# A nanobody against a DUF4399 protein, edit by edit

A glutamate sits on a strand of our target, a DUF4399 domain-containing protein from Pseudomonadota. In the starting model, a nanobody surrounds it with a tryptophan, an arginine and a like-charged aspartate. Nothing here is measured: structures and binding effects alike are computational predictions.

Target sequence: MFSRMNKLFIAMLWLALYAPQINAGTPAPDGVMLYIISPANGEQVNSPVTVRFGLKGMGVAPAGIEREKTGHHHLLIDVEAMPAMDKPLPSDENHRHFGGGQTEVTLDLAKGSHTLQLVLGDKDHIPFDPPILSEKITITVK

Starting nanobody: EVQLLESGGGEVQPGGSLRLSCAASGFTLSDYWMHWYRQAPGKQREWVSTISRDGEAYYASSVKGRFTISRDNAKNTLYLQMSSLRAEDTAVYYCAKNVWKSASGGTNFYWGQGTLVTVKP

Numbering runs sequentially along each chain, without an antibody scheme, and residues are the binder's unless marked as the target's.

That glutamate is target E135. It forms a salt bridge with R53, lies near D54 and hydrogen-bonds to W33. Y58 rests against target M82 and L133, framework residue W47 covers target P130 and P131, and CDR3 reaches the loop around target D30.

Each design edits the reference, meaning the best sequence so far. Its edits carry forward only if it becomes the new reference.

## CDR2 and its neighbouring loops

R53->Y, D54->E, Y58->R and N108->T versus the starting reference: predicted to be much weaker. The edits remove the salt bridge to target E135 and put a charge where a ring meets the greasy target M82 and L133. Either could hurt, but the model cannot place this binder reliably.

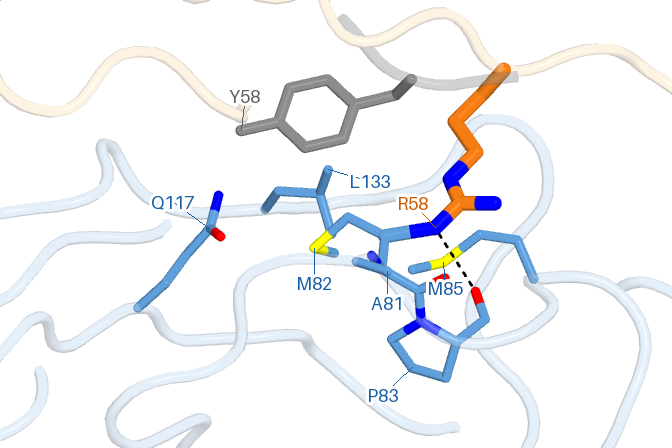
Y58->R near target M82, Q117 and L133, with the old side chain gray, the new one orange and target residues blue. Here and below, any dashes link polar atoms that lie close in one sampled model; a bond that most other predictions lack is treated as absent in the text.

Predicted binding with D54->L, S104->R, G105->P and G106->N worsens sharply. In the reference, S104 and the G106 backbone hydrogen-bond to the main chain at target L133 and P29, respectively. No dependable structure emerges, perhaps because replacing the glycines restricts how CDR3 bends.

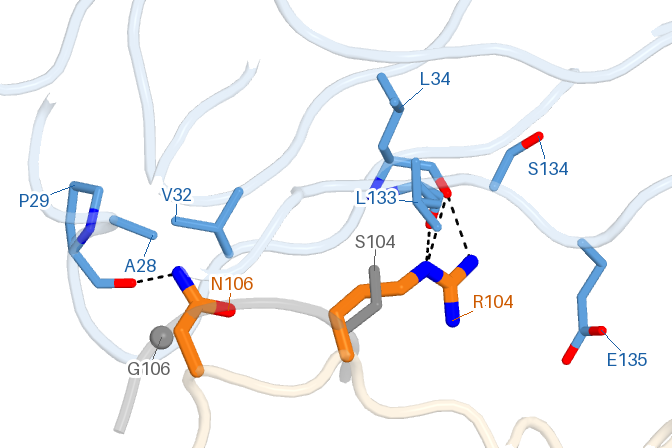
G106->N and S104->R near target P29, V32 and L133.

With W33->K, R53->D, G105->V and G106->M, the prediction is a far worse binder. Its placement is uncertain, but losing the W33 ring and reversing the charge that faces target E135 are both plausible costs.

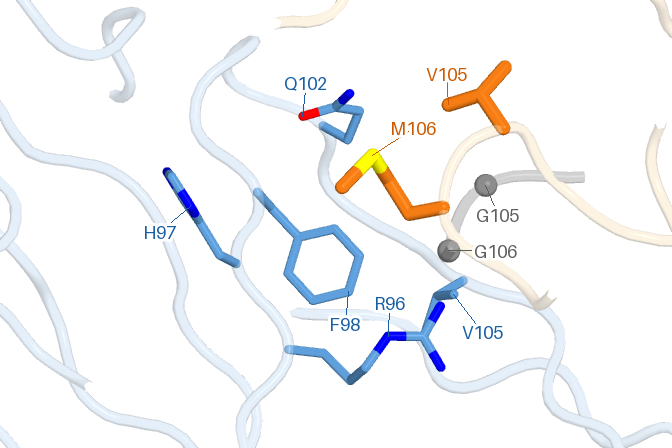
G106->M and G105->V near target R96, H97 and F98, with the old binder laid onto the new pose.

Y58->F, Y59->W, S102->Y and S104->G compute as weaker than the reference. Y58 and S104 lose hydroxyls, which presumably supply their hydrogen bonds to target Q117 and L133. The new complex is too uncertain to confirm that explanation.

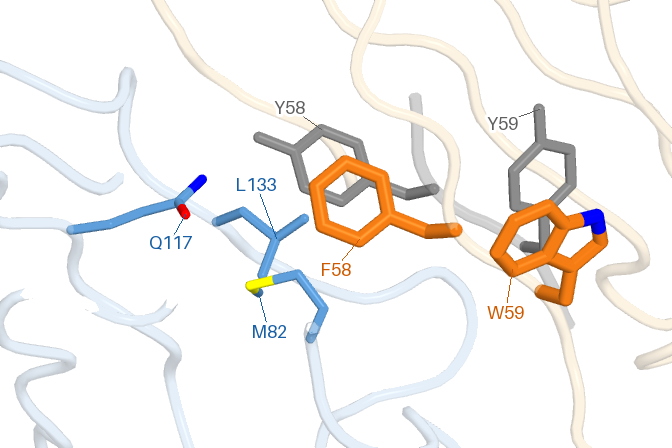
Y58->F and Y59->W near target M82, Q117 and L133.

## CDR3 and the target's backbone

Modelled binding with W100->Q and N108->S improves, and this design becomes the reference. W100 has no steady partner, whereas Q100 grazes target G31. S108 keeps the asparagine's packing and backbone hydrogen bond with target D30. Such similar contacts do not explain the gain or reveal which edit supplies it.

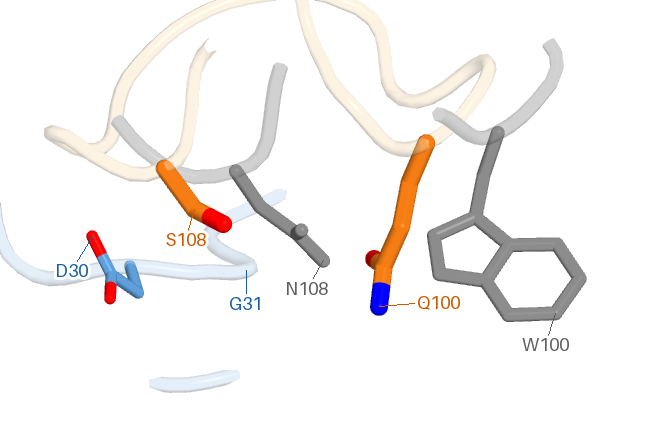
N108->S and W100->Q near target D30 and G31.

Y58->F with S104->F probably makes a much worse binder, by the model's account. Both hydroxyls disappear again, and no reliable pose results. A ring may also be too bulky where serine approaches the backbone of target L133.

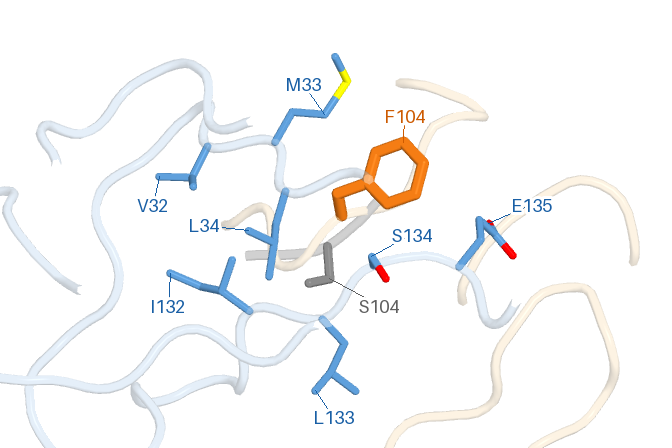
S104->F near target V32, M33 and L133.

R53->D, D54->Y, A103->M and G105->W versus the reference: far weaker in the prediction. The geometry is unresolved, though D53 could repel target E135, and tryptophan could crowd the spot where G105 skims target P130 and P131.

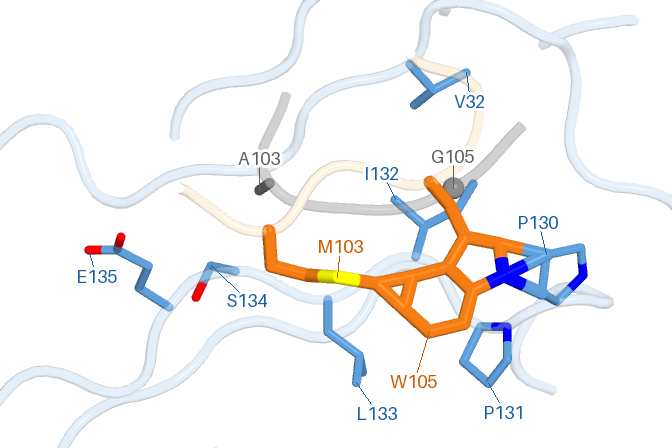
G105->W and A103->M near target V32, P131 and L133.

## Polar contacts at target E135 and D30

Computed binding with R53->H and Y59->L worsens. H53 packs against target E135 and hydrogen-bonds to it, but the salt bridge is gone. A mostly neutral histidine is probably a poorer partner for a carboxylate, although L59 also loses a faint contact with target M85.

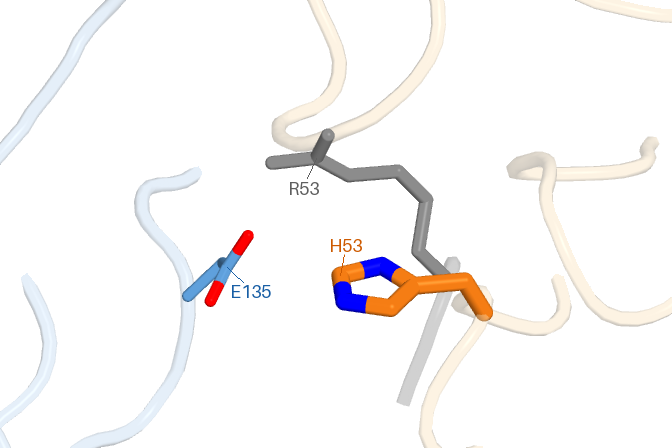
R53->H beside target E135.

Y58->F, S102->I, S104->I and T107->N are expected to give a much worse binder. They alter side chains that hydrogen-bond to target Q117, L133 and D30. Without a trustworthy structure, the cause stays open.

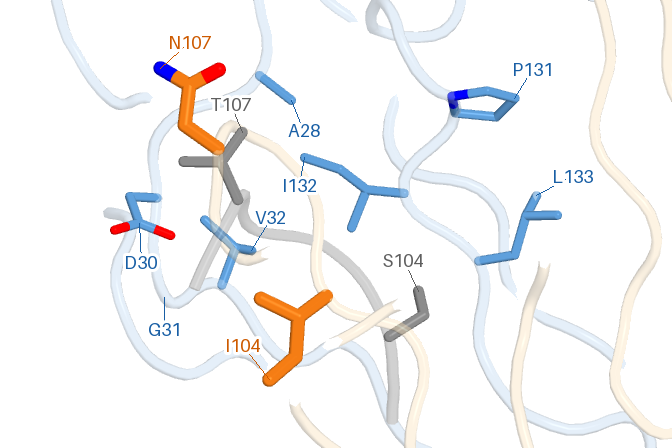
S104->I and T107->N near target D30, V32 and L133.

Against the reference, R53->Q, Y58->F, G105->D and T107->S are predicted to be far weaker. The model settles on no convincing arrangement. Glutamine cannot offer target E135 a positive charge, and aspartate seems ill suited to the target prolines around position 105.

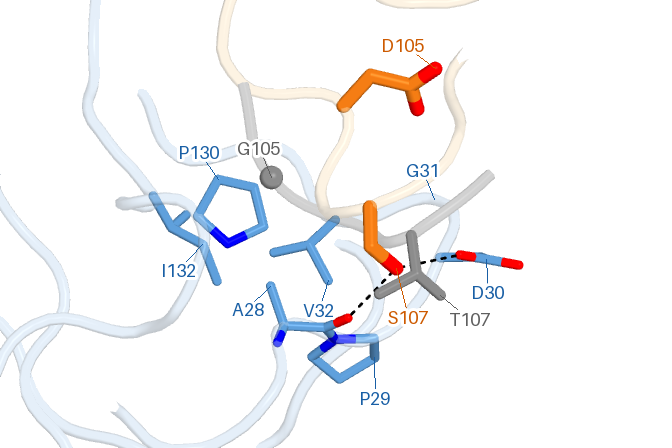
T107->S and G105->D near target P29, D30 and P130.

## Along the target strand from L133 to K136

Predicted binding with D54->S, E56->R, S102->I and S104->G worsens. S54 removes a like charge near target E135, but R56 introduces one beside target K136, replacing a salt bridge. G104 gives up the hydrogen bond to target L133, while T107 and S108 lose their backbone bonds to target D30. Repulsion and a loosened CDR3 may both contribute.

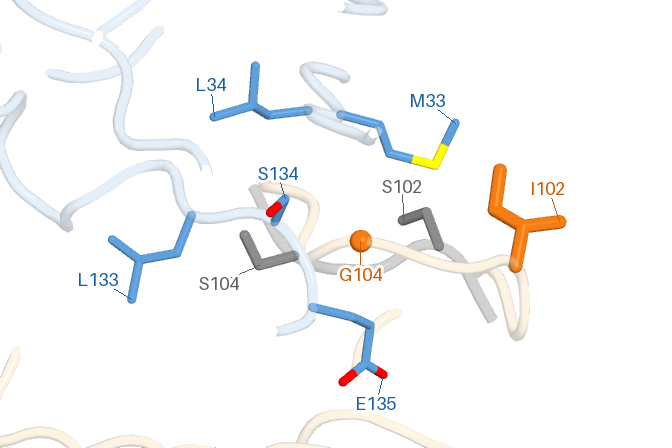
S104->G and S102->I near target M33, L34 and L133, with the old binder laid onto the new pose.

For D54->K and S104->W, the model points to a worse binder. K54 only brushes target N41 and K136. W104 packs against target P131 and I132, and its hydrogen bond goes to the backbone of target P131 instead of L133. The added packing evidently does not guarantee a gain.

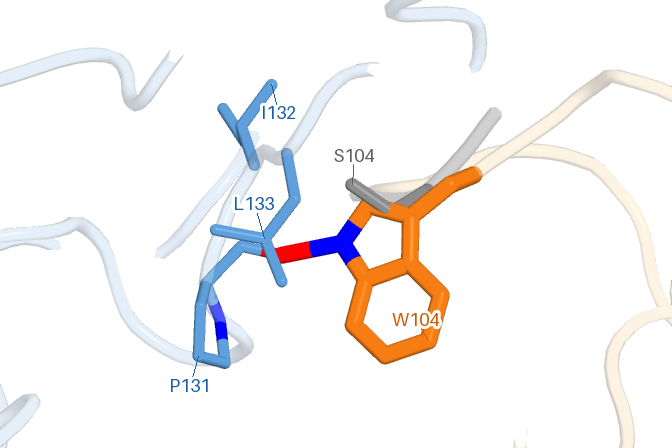
S104->W near target P131, I132 and L133.

E56->S and S102->G versus the reference: predicted to be stronger, so both carry forward. The salt bridge to target K136 and the packing on target M33 fade to light contacts. Meanwhile, Y37 settles against target P130, and D54 no longer sits close to target E135. These indirect changes may explain the gain, and the lost salt bridge appears dispensable.

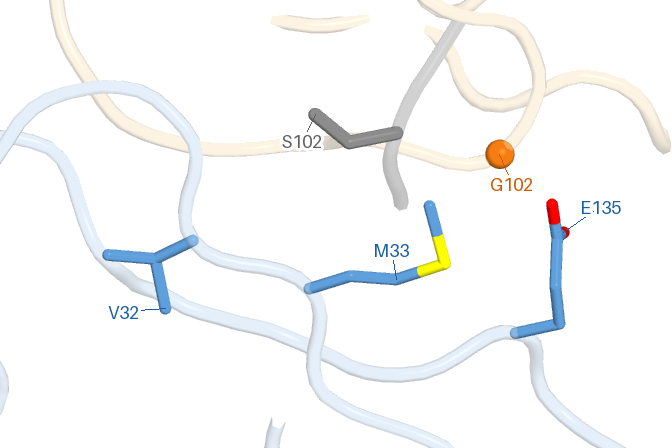
S102->G near target V32, M33 and E135.

Modelled binding with W33->N and G105->E falls steeply. Asparagine is unlikely to match the tryptophan's broad contact with target L133, S134 and E135, and E105 adds charge near nonpolar target V32 and P131. Both explanations are tentative because the pose is unreliable.

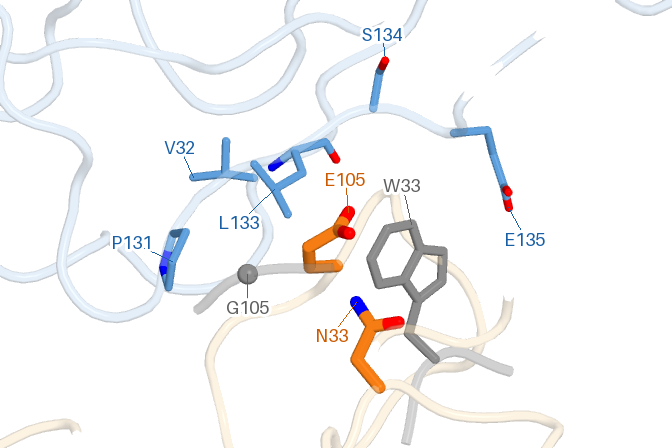
W33->N and G105->E near target V32, P131, L133 and E135.

## Around target V32, L133 and E135

S104->G, G105->L, T107->A and F109->K probably make a better binder, according to the model, and this design becomes the reference. Where glycine made only glancing contact, L105 packs against target P131 and L133 and pairs its backbone with the latter's. The pose shifts: A107 trades threonine's bonds to target D30 for a backbone bond to target V32, and G106 pairs with the backbone of target G31 and V32.

That fit seems to outweigh the loss of Y37 packing and of hydrogen bonds from S61, K64 and S104. Position 109 has no steady contact before or after, and no single edit can claim the credit.

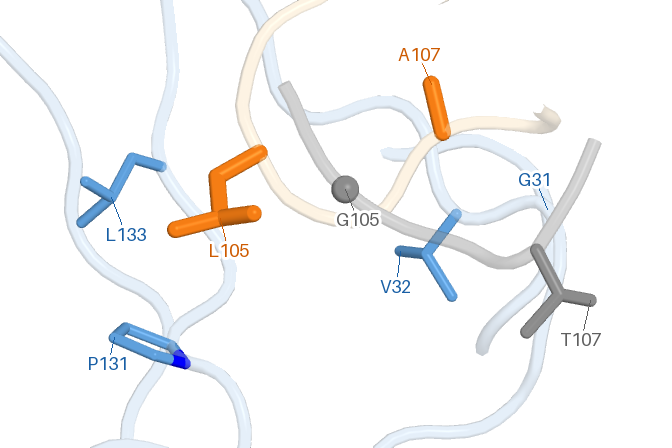
G105->L and T107->A near target G31, V32, P131 and L133, with the old binder laid onto the new pose.

Q100->V and L105->Y compute as much weaker than the reference. Y105 loses the leucine's packing and backbone bond and merely grazes target M33, while V100 loses a light touch on that same residue. The tyrosine looks the likelier cause, perhaps because its ring fits poorly.

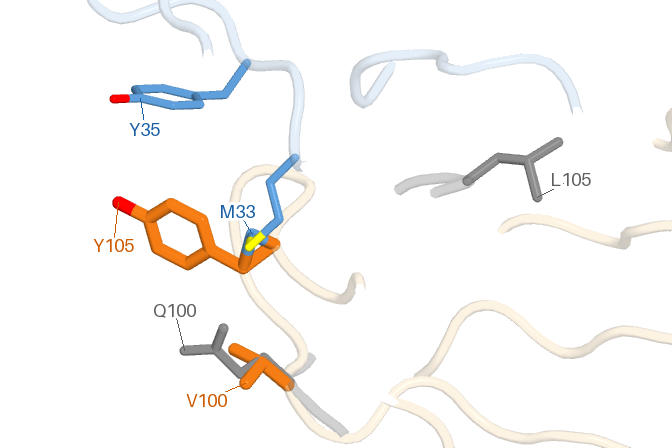
L105->Y and Q100->V near target M33 and Y35, with the old binder laid onto the new pose.

Predicted binding with R53->Y and S108->E worsens greatly. Y53 hydrogen-bonds to target N41 and E135, but the salt bridge disappears, as does the W33 hydrogen bond to target E135. E108, like the serine, hardly meets target G31. As with histidine, neutral contacts at position 53 seem a poor substitute for charge.

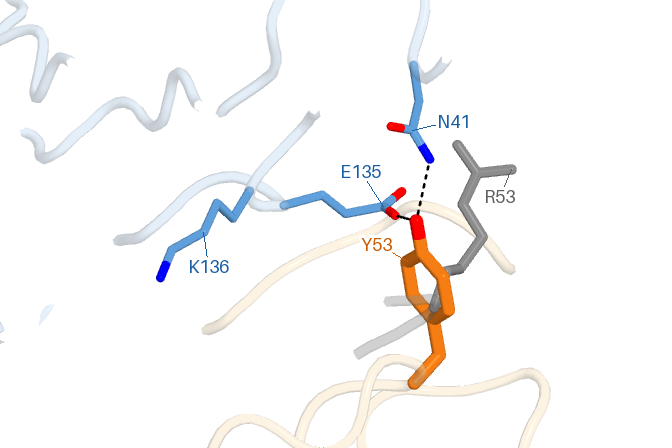
R53->Y near target N41, E135 and K136.

With R53->P, Y58->L, G104->Y and L105->Y, a far worse binder is expected. The design replaces partners of target E135, Q117 and L133 all at once, and yields no credible complex in which to separate their effects.

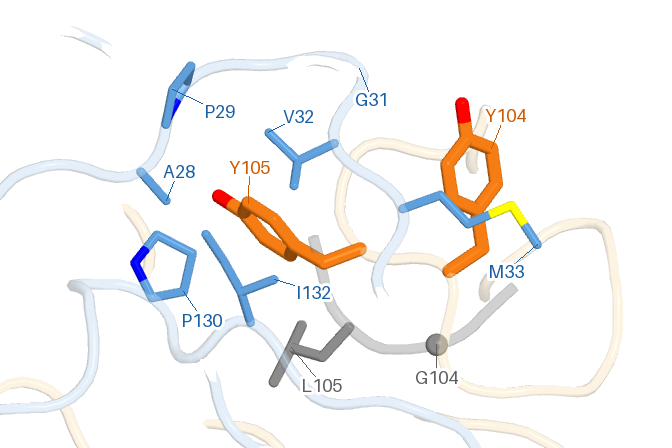
L105->Y and G104->Y near target P29, V32 and P130.

## What this target wants

The best design combines E56->S, W100->Q, S102->G, S104->G, G105->L, T107->A, N108->S and F109->K. Its modelled interface is confident, and it is predicted to bind far better than the start.

Final nanobody: EVQLLESGGGEVQPGGSLRLSCAASGFTLSDYWMHWYRQAPGKQREWVSTISRDGSAYYASSVKGRFTISRDNAKNTLYLQMSSLRAEDTAVYYCAKNVQKGAGLGASKYWGQGTLVTVKP

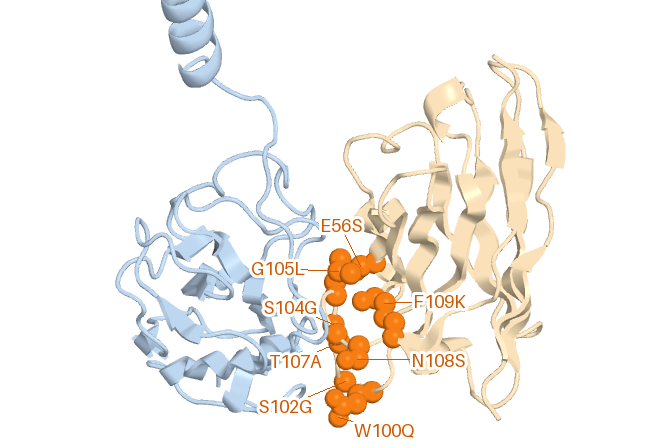
The whole final complex, with the target pale blue, the binder pale orange and side chains that differ from the start as orange spheres.

The predictions favor nonpolar cover over target L133, supplied by W33, Y58 and L105, with W47 against target P130 and P131. They favor aromatics that also hydrogen-bond, W33 to target E135 and Y58 to target Q117, and a positive R53 facing target E135. In CDR3, they favor leucine at 105 among small residues, with G106 and A107 bonding to the target's backbone around V32.

The same predictions argue against neutral or acidic residues at 53, bulk at 104, aromatic or acidic residues at 105, and possibly a positive charge at 56 beside target K136. Every design changes several residues together, so these preferences remain inferences about each position.